Designing a minibinder against a Bacteroidota family 2 glycosyl transferase

The surface this binder covers runs from a largely hydrophobic helix near the target's C-terminus, across a few strands with exposed aromatic side chains, to a region lined with aspartates and tyrosines. The target is a family 2 glycosyl transferase from Bacteroidota, possibly just one domain of it. All structures and binding effects described here are computed, and none has been measured.

Target sequence: MFAFELLKMGPKISIVTICYNSQDYIEDAINSIISQDYNNKEFVIVDGCSTDNTLQIIEKYKNQIDIVISEPDKGISDAFNKGINVSTGDIIGLINSDDLLCEGALKKLAQHYRPGVDVFRGNSIFWNDKSGFQGRDIPTMHFPVVPYKLHICHQSTFIRKDAYKKYGNYLLDFKYMMDLELLRRFSRLGANFEYIDADLAVFRLGGVSQESEGKKWEERKKVILLNGGNNFHVLLFKCYLLFRQGLKKLATLFGEDFRLRFITQKV

Starting binder, 83 residues: DEEFFASFFEEMKLGALYLIALATGNPALEQFAKESWLRLNGIGDTRGVTREEFLSFLDGDPLSASSSEAARRYYDDDDDDRR

Predicted starting complex, target first:
Amino acid sequence: MFAFELLKMGPKISIVTICYNSQDYIEDAINSIISQDYNNKEFVIVDGCSTDNTLQIIEKYKNQIDIVISEPDKGISDAFNKGINVSTGDIIGLINSDDLLCEGALKKLAQHYRPGVDVFRGNSIFWNDKSGFQGRDIPTMHFPVVPYKLHICHQSTFIRKDAYKKYGNYLLDFKYMMDLELLRRFSRLGANFEYIDADLAVFRLGGVSQESEGKKWEERKKVILLNGGNNFHVLLFKCYLLFRQGLKKLATLFGEDFRLRFITQKV
Amino acid sequence: DEEFFASFFEEMKLGALYLIALATGNPALEQFAKESWLRLNGIGDTRGVTREEFLSFLDGDPLSASSSEAARRYYDDDDDDRR
Repeated sequence: MFAFELLKMGPKISIVTICYNSQDYIEDAINSIISQDYNNKEFVIVDGCSTDNTLQIIEKYKNQIDIVISEPDKGISDAFNKGINVSTGDIIGLINSDDLLCEGALKKLAQHYRPGVDVFRGNSIFWNDKSGFQGRDIPTMHFPVVPYKLHICHQSTFIRKDAYKKYGNYLLDFKYMMDLELLRRFSRLGANFEYIDADLAVFRLGGVSQESEGKKWEERKKVILLNGGNNFHVLLFKCYLLFRQGLKKLATLFGEDFRLRFITQKV
Repeated sequence: DEEFFASFFEEMKLGALYLIALATGNPALEQFAKESWLRLNGIGDTRGVTREEFLSFLDGDPLSASSSEAARRYYDDDDDDRR
């Protein structure tokens, strides 16, 4: 009798959603979490002192959110760490304000939960909500020294709270690749990873927009060097990135040339 | 390292095929090259990928927590202490 009741409860799952000026997205993220068919959950929102309608939207759901923190932060890594530190669940998922949990995701996680596993990883669906384009992003389970073809799938990765205590939280020095750094560090330090062959979360694709490449490059170098690489591996990775950037530039030029030629021929 | 070089070589071949498709105005070859490149890079169920979508994946950056549209707002502020 009691053993059956304990199995039905399952692990406590904390979902941390970080947000900053997310009025366009936050309600969908909230609804994807509160609609989950798993009762033993904790919902934490960490807001970075939003100045748009984000907090007003969150207020509409306050009775379905267990913890709300709203204060200035030092970036994404800091916001994640605040959420982890106040979470009380056995396992923690980190969802951006424009991510979604898939239907049934928490129930599937609970069915695979085992005390000996530190990191559970499922598939992420990337979705362009303007074009309708979708694809399945299968998480990287093996981390090569040169970080090519990595599938981080951060929103579909769930980590035991005790693993954060043992191996550490997100590093504030990483502003762009904090999730890659953490996963490689956990792997290097011997954390136990398990793949769940199920779609657990949705990554909403933004439009074409670019961050500072110089700052991202410095973080990519650090990840290589911290995980058994040397300057030769850094050079190889740089050559690889330059190849992709060159291919993109050539493809853009070929596309523009054909458009201009087609327009000219009509004249 | 050997797996890296093999993968890089195959990406170069698909990249060349893609450029040939653009230069020759062959939309079927273009779509084949785009979808083949995405599959080589472990991205499934990508039928109907547009040129714009493909180019956005080509830069080699993994999709991280910092890559989402909402996350980028953390970096649009001029206040370094804030964001």

In the starting model, binder helix 1 lies along the hydrophobic helix, while helices 2 and 3 and the loop between them reach the strands. A further loop leads into helix 4, which sits among the aspartates and tyrosines. Changes always refer to the binder, and each design is made from and compared with the running best, initially the starting binder.

Y18E+L40A+D59E+A65P is predicted to bind far more weakly. In helix 1, glutamate gives up the tyrosine's contact with target A251. Loop residue A65 made backbone hydrogen bonds to target N96 and D179; proline, which has no amide hydrogen, loses the bond to D179 along with the contact with target F80. A40 and E59 keep their predecessors' bonds, so positions 18 and 65 are the likelier culprits, though neither is tested alone.

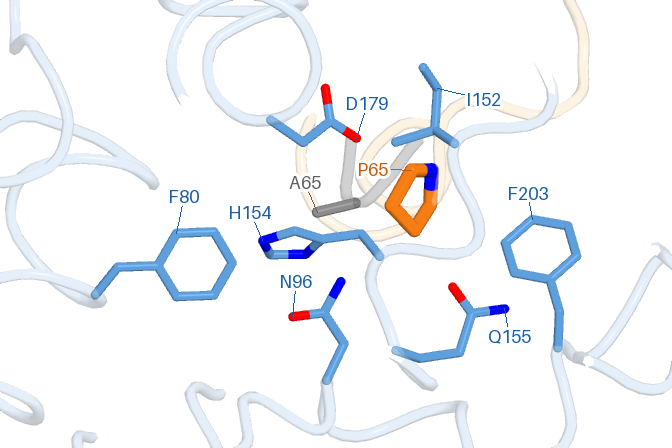
A65P near target F80, N96, H154 and D179, with the old side chain gray, the new one orange and target residues blue. The close-ups each come from a single predicted structure, whose polar contacts are dashed; the text counts only contacts that most of the models share.

With I43V+P62D+L63Y+S68Y, all in loops, the predicted effect is negative. D62 forms a salt bridge with target R220 but gives up proline's contacts with target L150, I152 and M177. Y68 loses serine's hydrogen bonds to target N96 and D98, perhaps because the ring is too bulky there. V43 and Y63 each cover less of the target, though both still touch its F126.

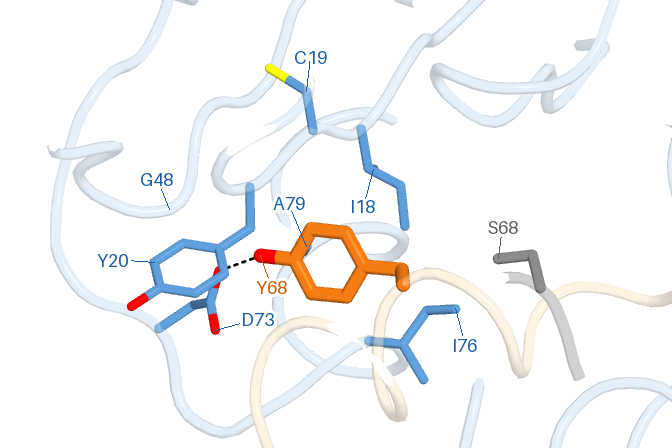
S68Y, with the old binder laid onto the new pose, near target I18, Y20, D73 and I76.

L22F+A70R+R73L+R83N is expected to be a much weaker binder. The pose shifts, and in helix 4, R70 gains a salt bridge to target D98 but loses alanine's backbone hydrogen bond to it. L73 cannot reproduce arginine's polar bonds to target N21 and D24. F22 leaves target A251 and F254 for G255 and R259, while N83 only grazes the target. The new salt bridge evidently does not make up for the rest.

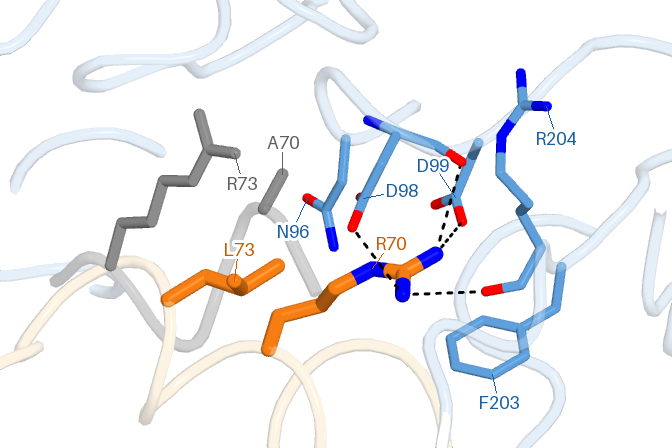
A70R and R73L, with the old binder laid onto the new pose, near target N96, D98 and F203.

L58M, in helix 3, leaves predicted binding about the same. Methionine rests against target L247 and K248 as leucine did, and its backbone adds a hydrogen bond to target R244. Either hydrophobic side chain seems to serve, and the running best keeps leucine.

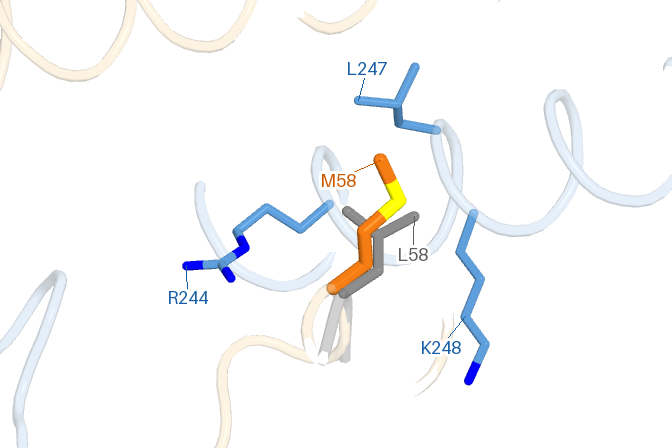
L58M beside target R244, L247 and K248.

F8Y+E53R+A71L+R83K is predicted to impair binding severely. The complex cannot be modelled with confidence, so there are no new contacts to interpret. F8 had nestled against target Y240 and F243, and E53 had hydrogen-bonded to target N128 and S131, whereas A71 and R83 had little or no contact. An added hydroxyl or a reversed charge could disturb those sites, but the cause remains open.

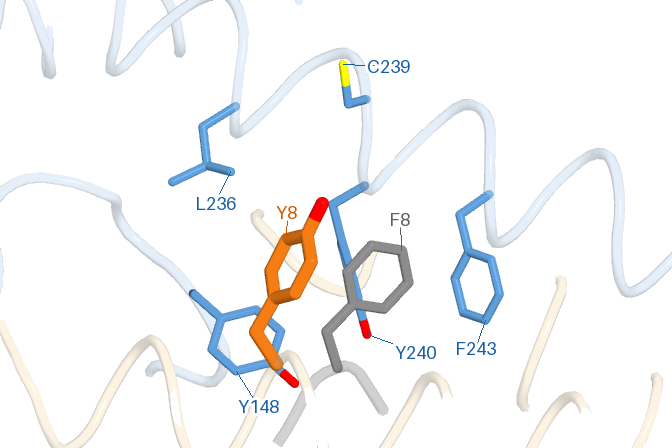
F8Y with target Y148, L236, Y240 and F243.

E53D is predicted to bind more tightly. Like glutamate, this helix 3 aspartate hydrogen-bonds to target N128 and S131 and touches target F133. Binder L38, I43 and D45 gain contacts with target F133, G135 and R136, respectively, while binder R72 loses a salt bridge to target E211. The shorter side chain may let this region settle closer to the strands. This design becomes the running best.

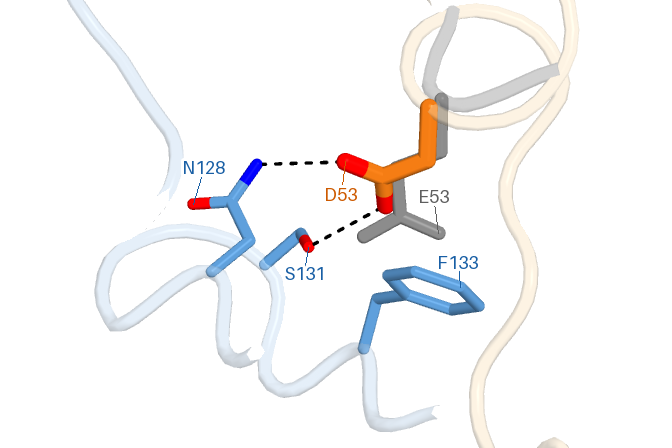
E53D beside target N128, S131 and F133.

For P62Y, the predicted effect is neutral. Tyrosine preserves this loop position's contacts with target L150, I152 and M177, and touches target L180 in place of R220. The mostly nonpolar patch appears to accept either ring, and proline stays.

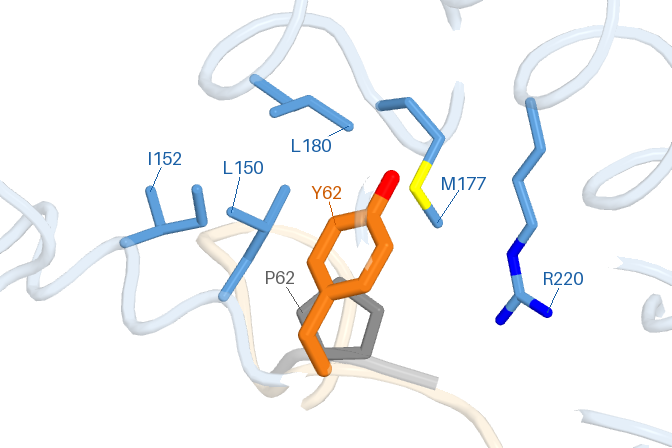
P62Y among target L150, I152, M177, L180 and R220.

The predicted effect of F4I+N41L+G44P+Y74S is strongly negative. The pose moves, and S74 in helix 4 retains none of tyrosine's contacts with target I18, C19, Y20, G75 and I76. L41 cannot make asparagine's side-chain hydrogen bond to target R244, and P44 loses the backbone pairing with target R136. I4 still lies against target V146 and Y148. Any of the losses could contribute.

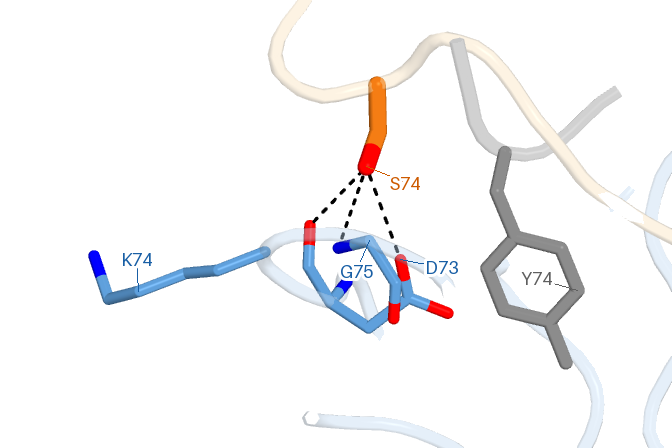
Y74S, with the old binder laid onto the new pose, near target D73, K74 and G75.

D1E+E3L+L40Y+D53T is also expected to be a far weaker binder. T53 keeps the hydrogen bond to target N128 but loses the one to S131. Positions 1 and 3 remain marginal to the interface, and Y40 preserves the backbone bond to target K149. The pose shifts too, so these small local differences do not fully explain the drop.

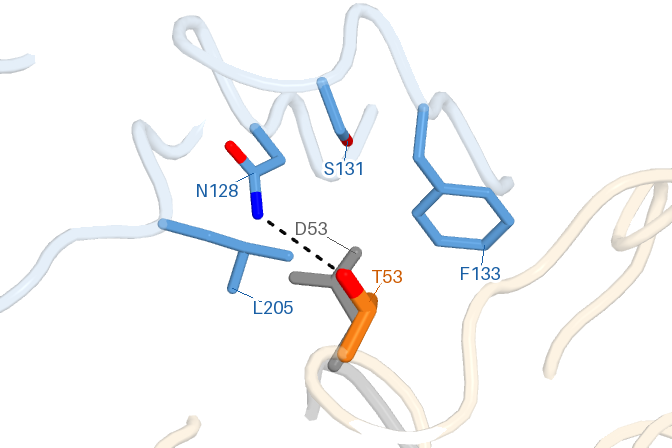
D53T near target N128, S131, F133 and L205.

M12Q+L63P+E69N+D77E makes little difference to predicted binding. Q12 still touches target F243, P63 still meets target F126 and F203, and N69 keeps both the contact with target Y25 and the backbone bond to target D98. E77 loses a hydrogen bond to target Y20. Most contacts at these positions survive the new side chains, but the changes are not carried forward.

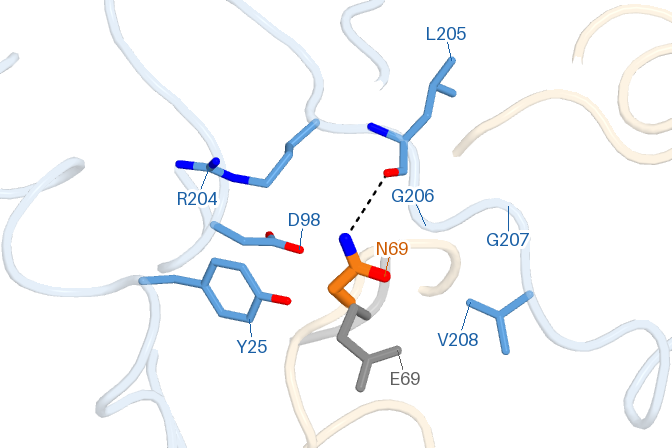
E69N near target Y25, D98 and R204.

S64T is predicted to impair binding. This loop serine hydrogen-bonded to the backbone of target Y176; threonine instead leans against target M177, and the pose shifts. Although the hydroxyl is retained, the added methyl group may not fit the loop's original arrangement.

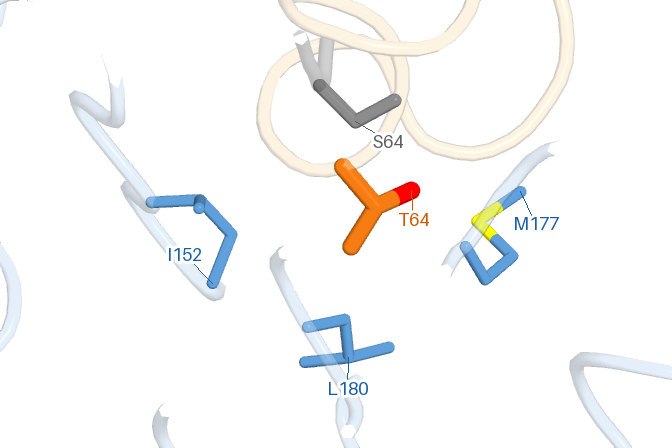
S64T, with the old binder laid onto the new pose, near target I152, M177 and L180.

G44V is predicted to bind about as tightly as the running best. Valine keeps the loop's backbone pairing with target R136, which proline lost, and adds side-chain contact with target R136 and I138. Neighboring binder residues I43 and D45 lose contacts, possibly cancelling the gain, and the change is set aside.

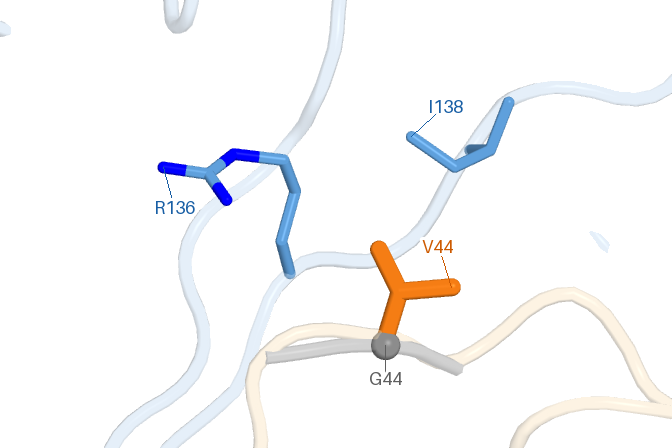
G44V beside target R136 and I138.

Next door, I43M has no clear predicted effect. Methionine touches target F126 and H151 as isoleucine did, though it no longer meets target G135. The site seems to tolerate either hydrophobic shape, and isoleucine is retained.

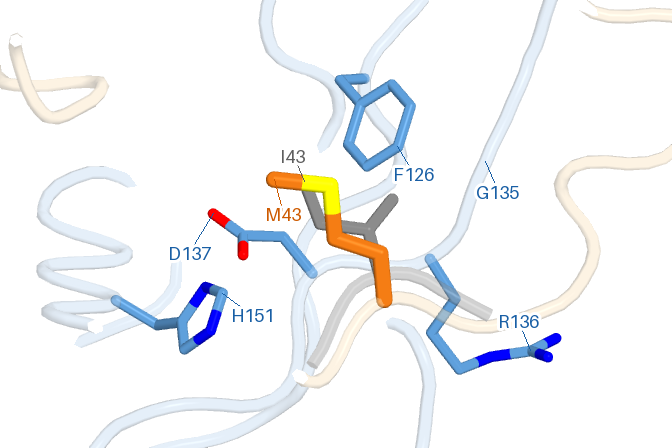
I43M near target F126, G135 and H151.

G44V+G48N+S56Q+L63G is predicted to improve binding. V44 again contacts target R136 and I138. Loop residue N48, replacing a glycine that hardly reached the target, hydrogen-bonds to the backbone of target G132. In helix 3, Q56 extends to target L205 and bonds to the backbone of target G206, where serine had no stable contact. G63 trades leucine's contacts with target F126 and F203 for a backbone hydrogen bond to target H154, while binder P62 now meets target F126 and L205. Since G44V alone was neutral, the gain probably involves the other changes, but none can be credited individually. All four enter the running best.

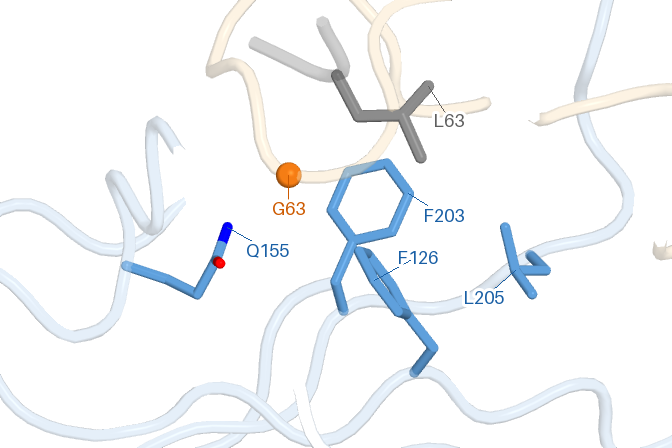
L63G near target F126, Q155, F203 and L205.

Y74R is expected to be a weaker binder. Arginine gains a salt bridge to target D73 and still touches target Y20 and G75, but loses the contacts with target I18 and I76 and the hydrogen bond to the backbone of target C19. This pocket appears to value tyrosine's ring and hydroxyl over a charge pair, which also fits the earlier serine design.

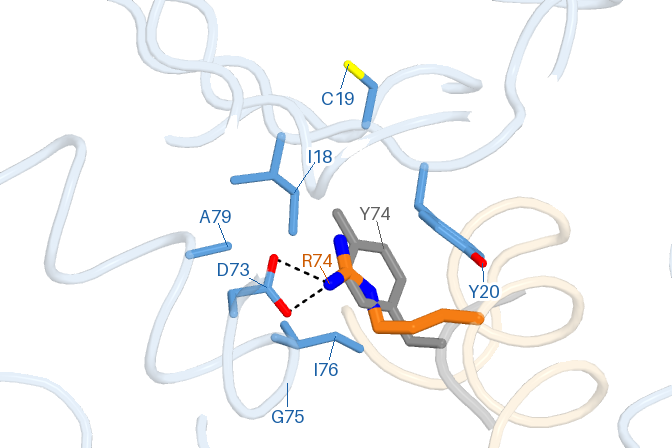
Y74R among target I18, C19, Y20, D73 and I76.

With A70G, the design is predicted to bind more weakly. The backbone hydrogen bond to target D98 survives, but alanine's methyl contact with that residue is gone, and binder Q56 and P62 lose contact with target L205. Glycine may also loosen the start of helix 4. Alanine stays.

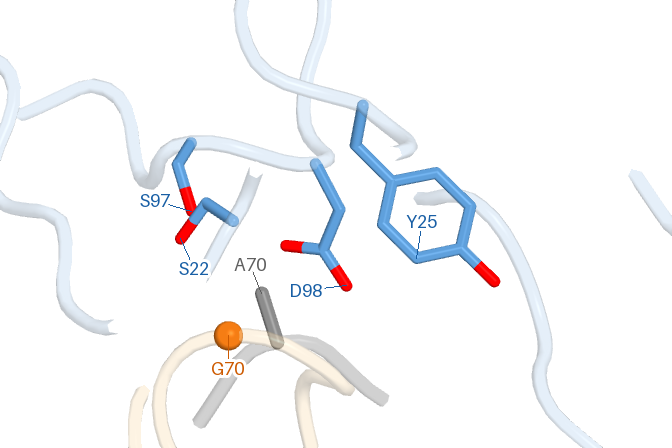
A70G near target S22, Y25, S97 and D98.

The overall best design carries G44V+G48N+E53D+S56Q+L63G. It has a confidently modelled interface and is predicted to bind far more tightly than the starting binder.

Final sequence: DEEFFASFFEEMKLGALYLIALATGNPALEQFAKESWLRLNGIVDTRNVTREDFLQFLDGDPGSASSSEAARRYYDDDDDDRR

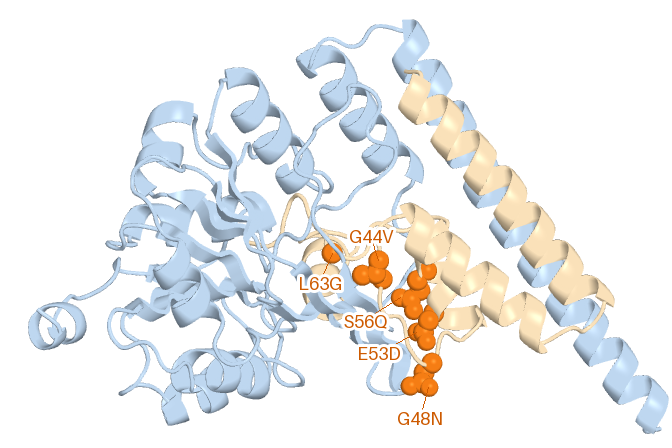
The final complex, with the target pale blue, the binder pale orange and side chains that differ from the start shown as orange spheres.

Against this target, the predictions favor a hydrophobic face joined to well-fitted polar loops. In the final model, binder F4, F8, L19, L22 and L58 cover the target's helix from L236 to F254, while binder I43 and F57 meet target F126. Binder E11, D45, D59 and D61 pair with the target's basic side chains. Most of these roles are inferred from contacts rather than tested singly.

Single changes give firmer guidance. The predictions favor the short acid aspartate at binder position 53, the small hydroxyl of serine at 64, alanine at 70 and tyrosine at 74. Methionine is tolerated at 43 and 58, tyrosine at 62 and valine at 44. The amides N48 and Q56 and the flexible G63, each bonding to the target's backbone, are favored as a group with V44. The predictions argue against branching at 64, glycine at 70 and trading the ring at 74 for a salt bridge. Less certainly, because these came in combinations, they also discourage proline at 44 or 65, where backbone hydrogen bonds are at stake, and bulky side chains at 68 or 70.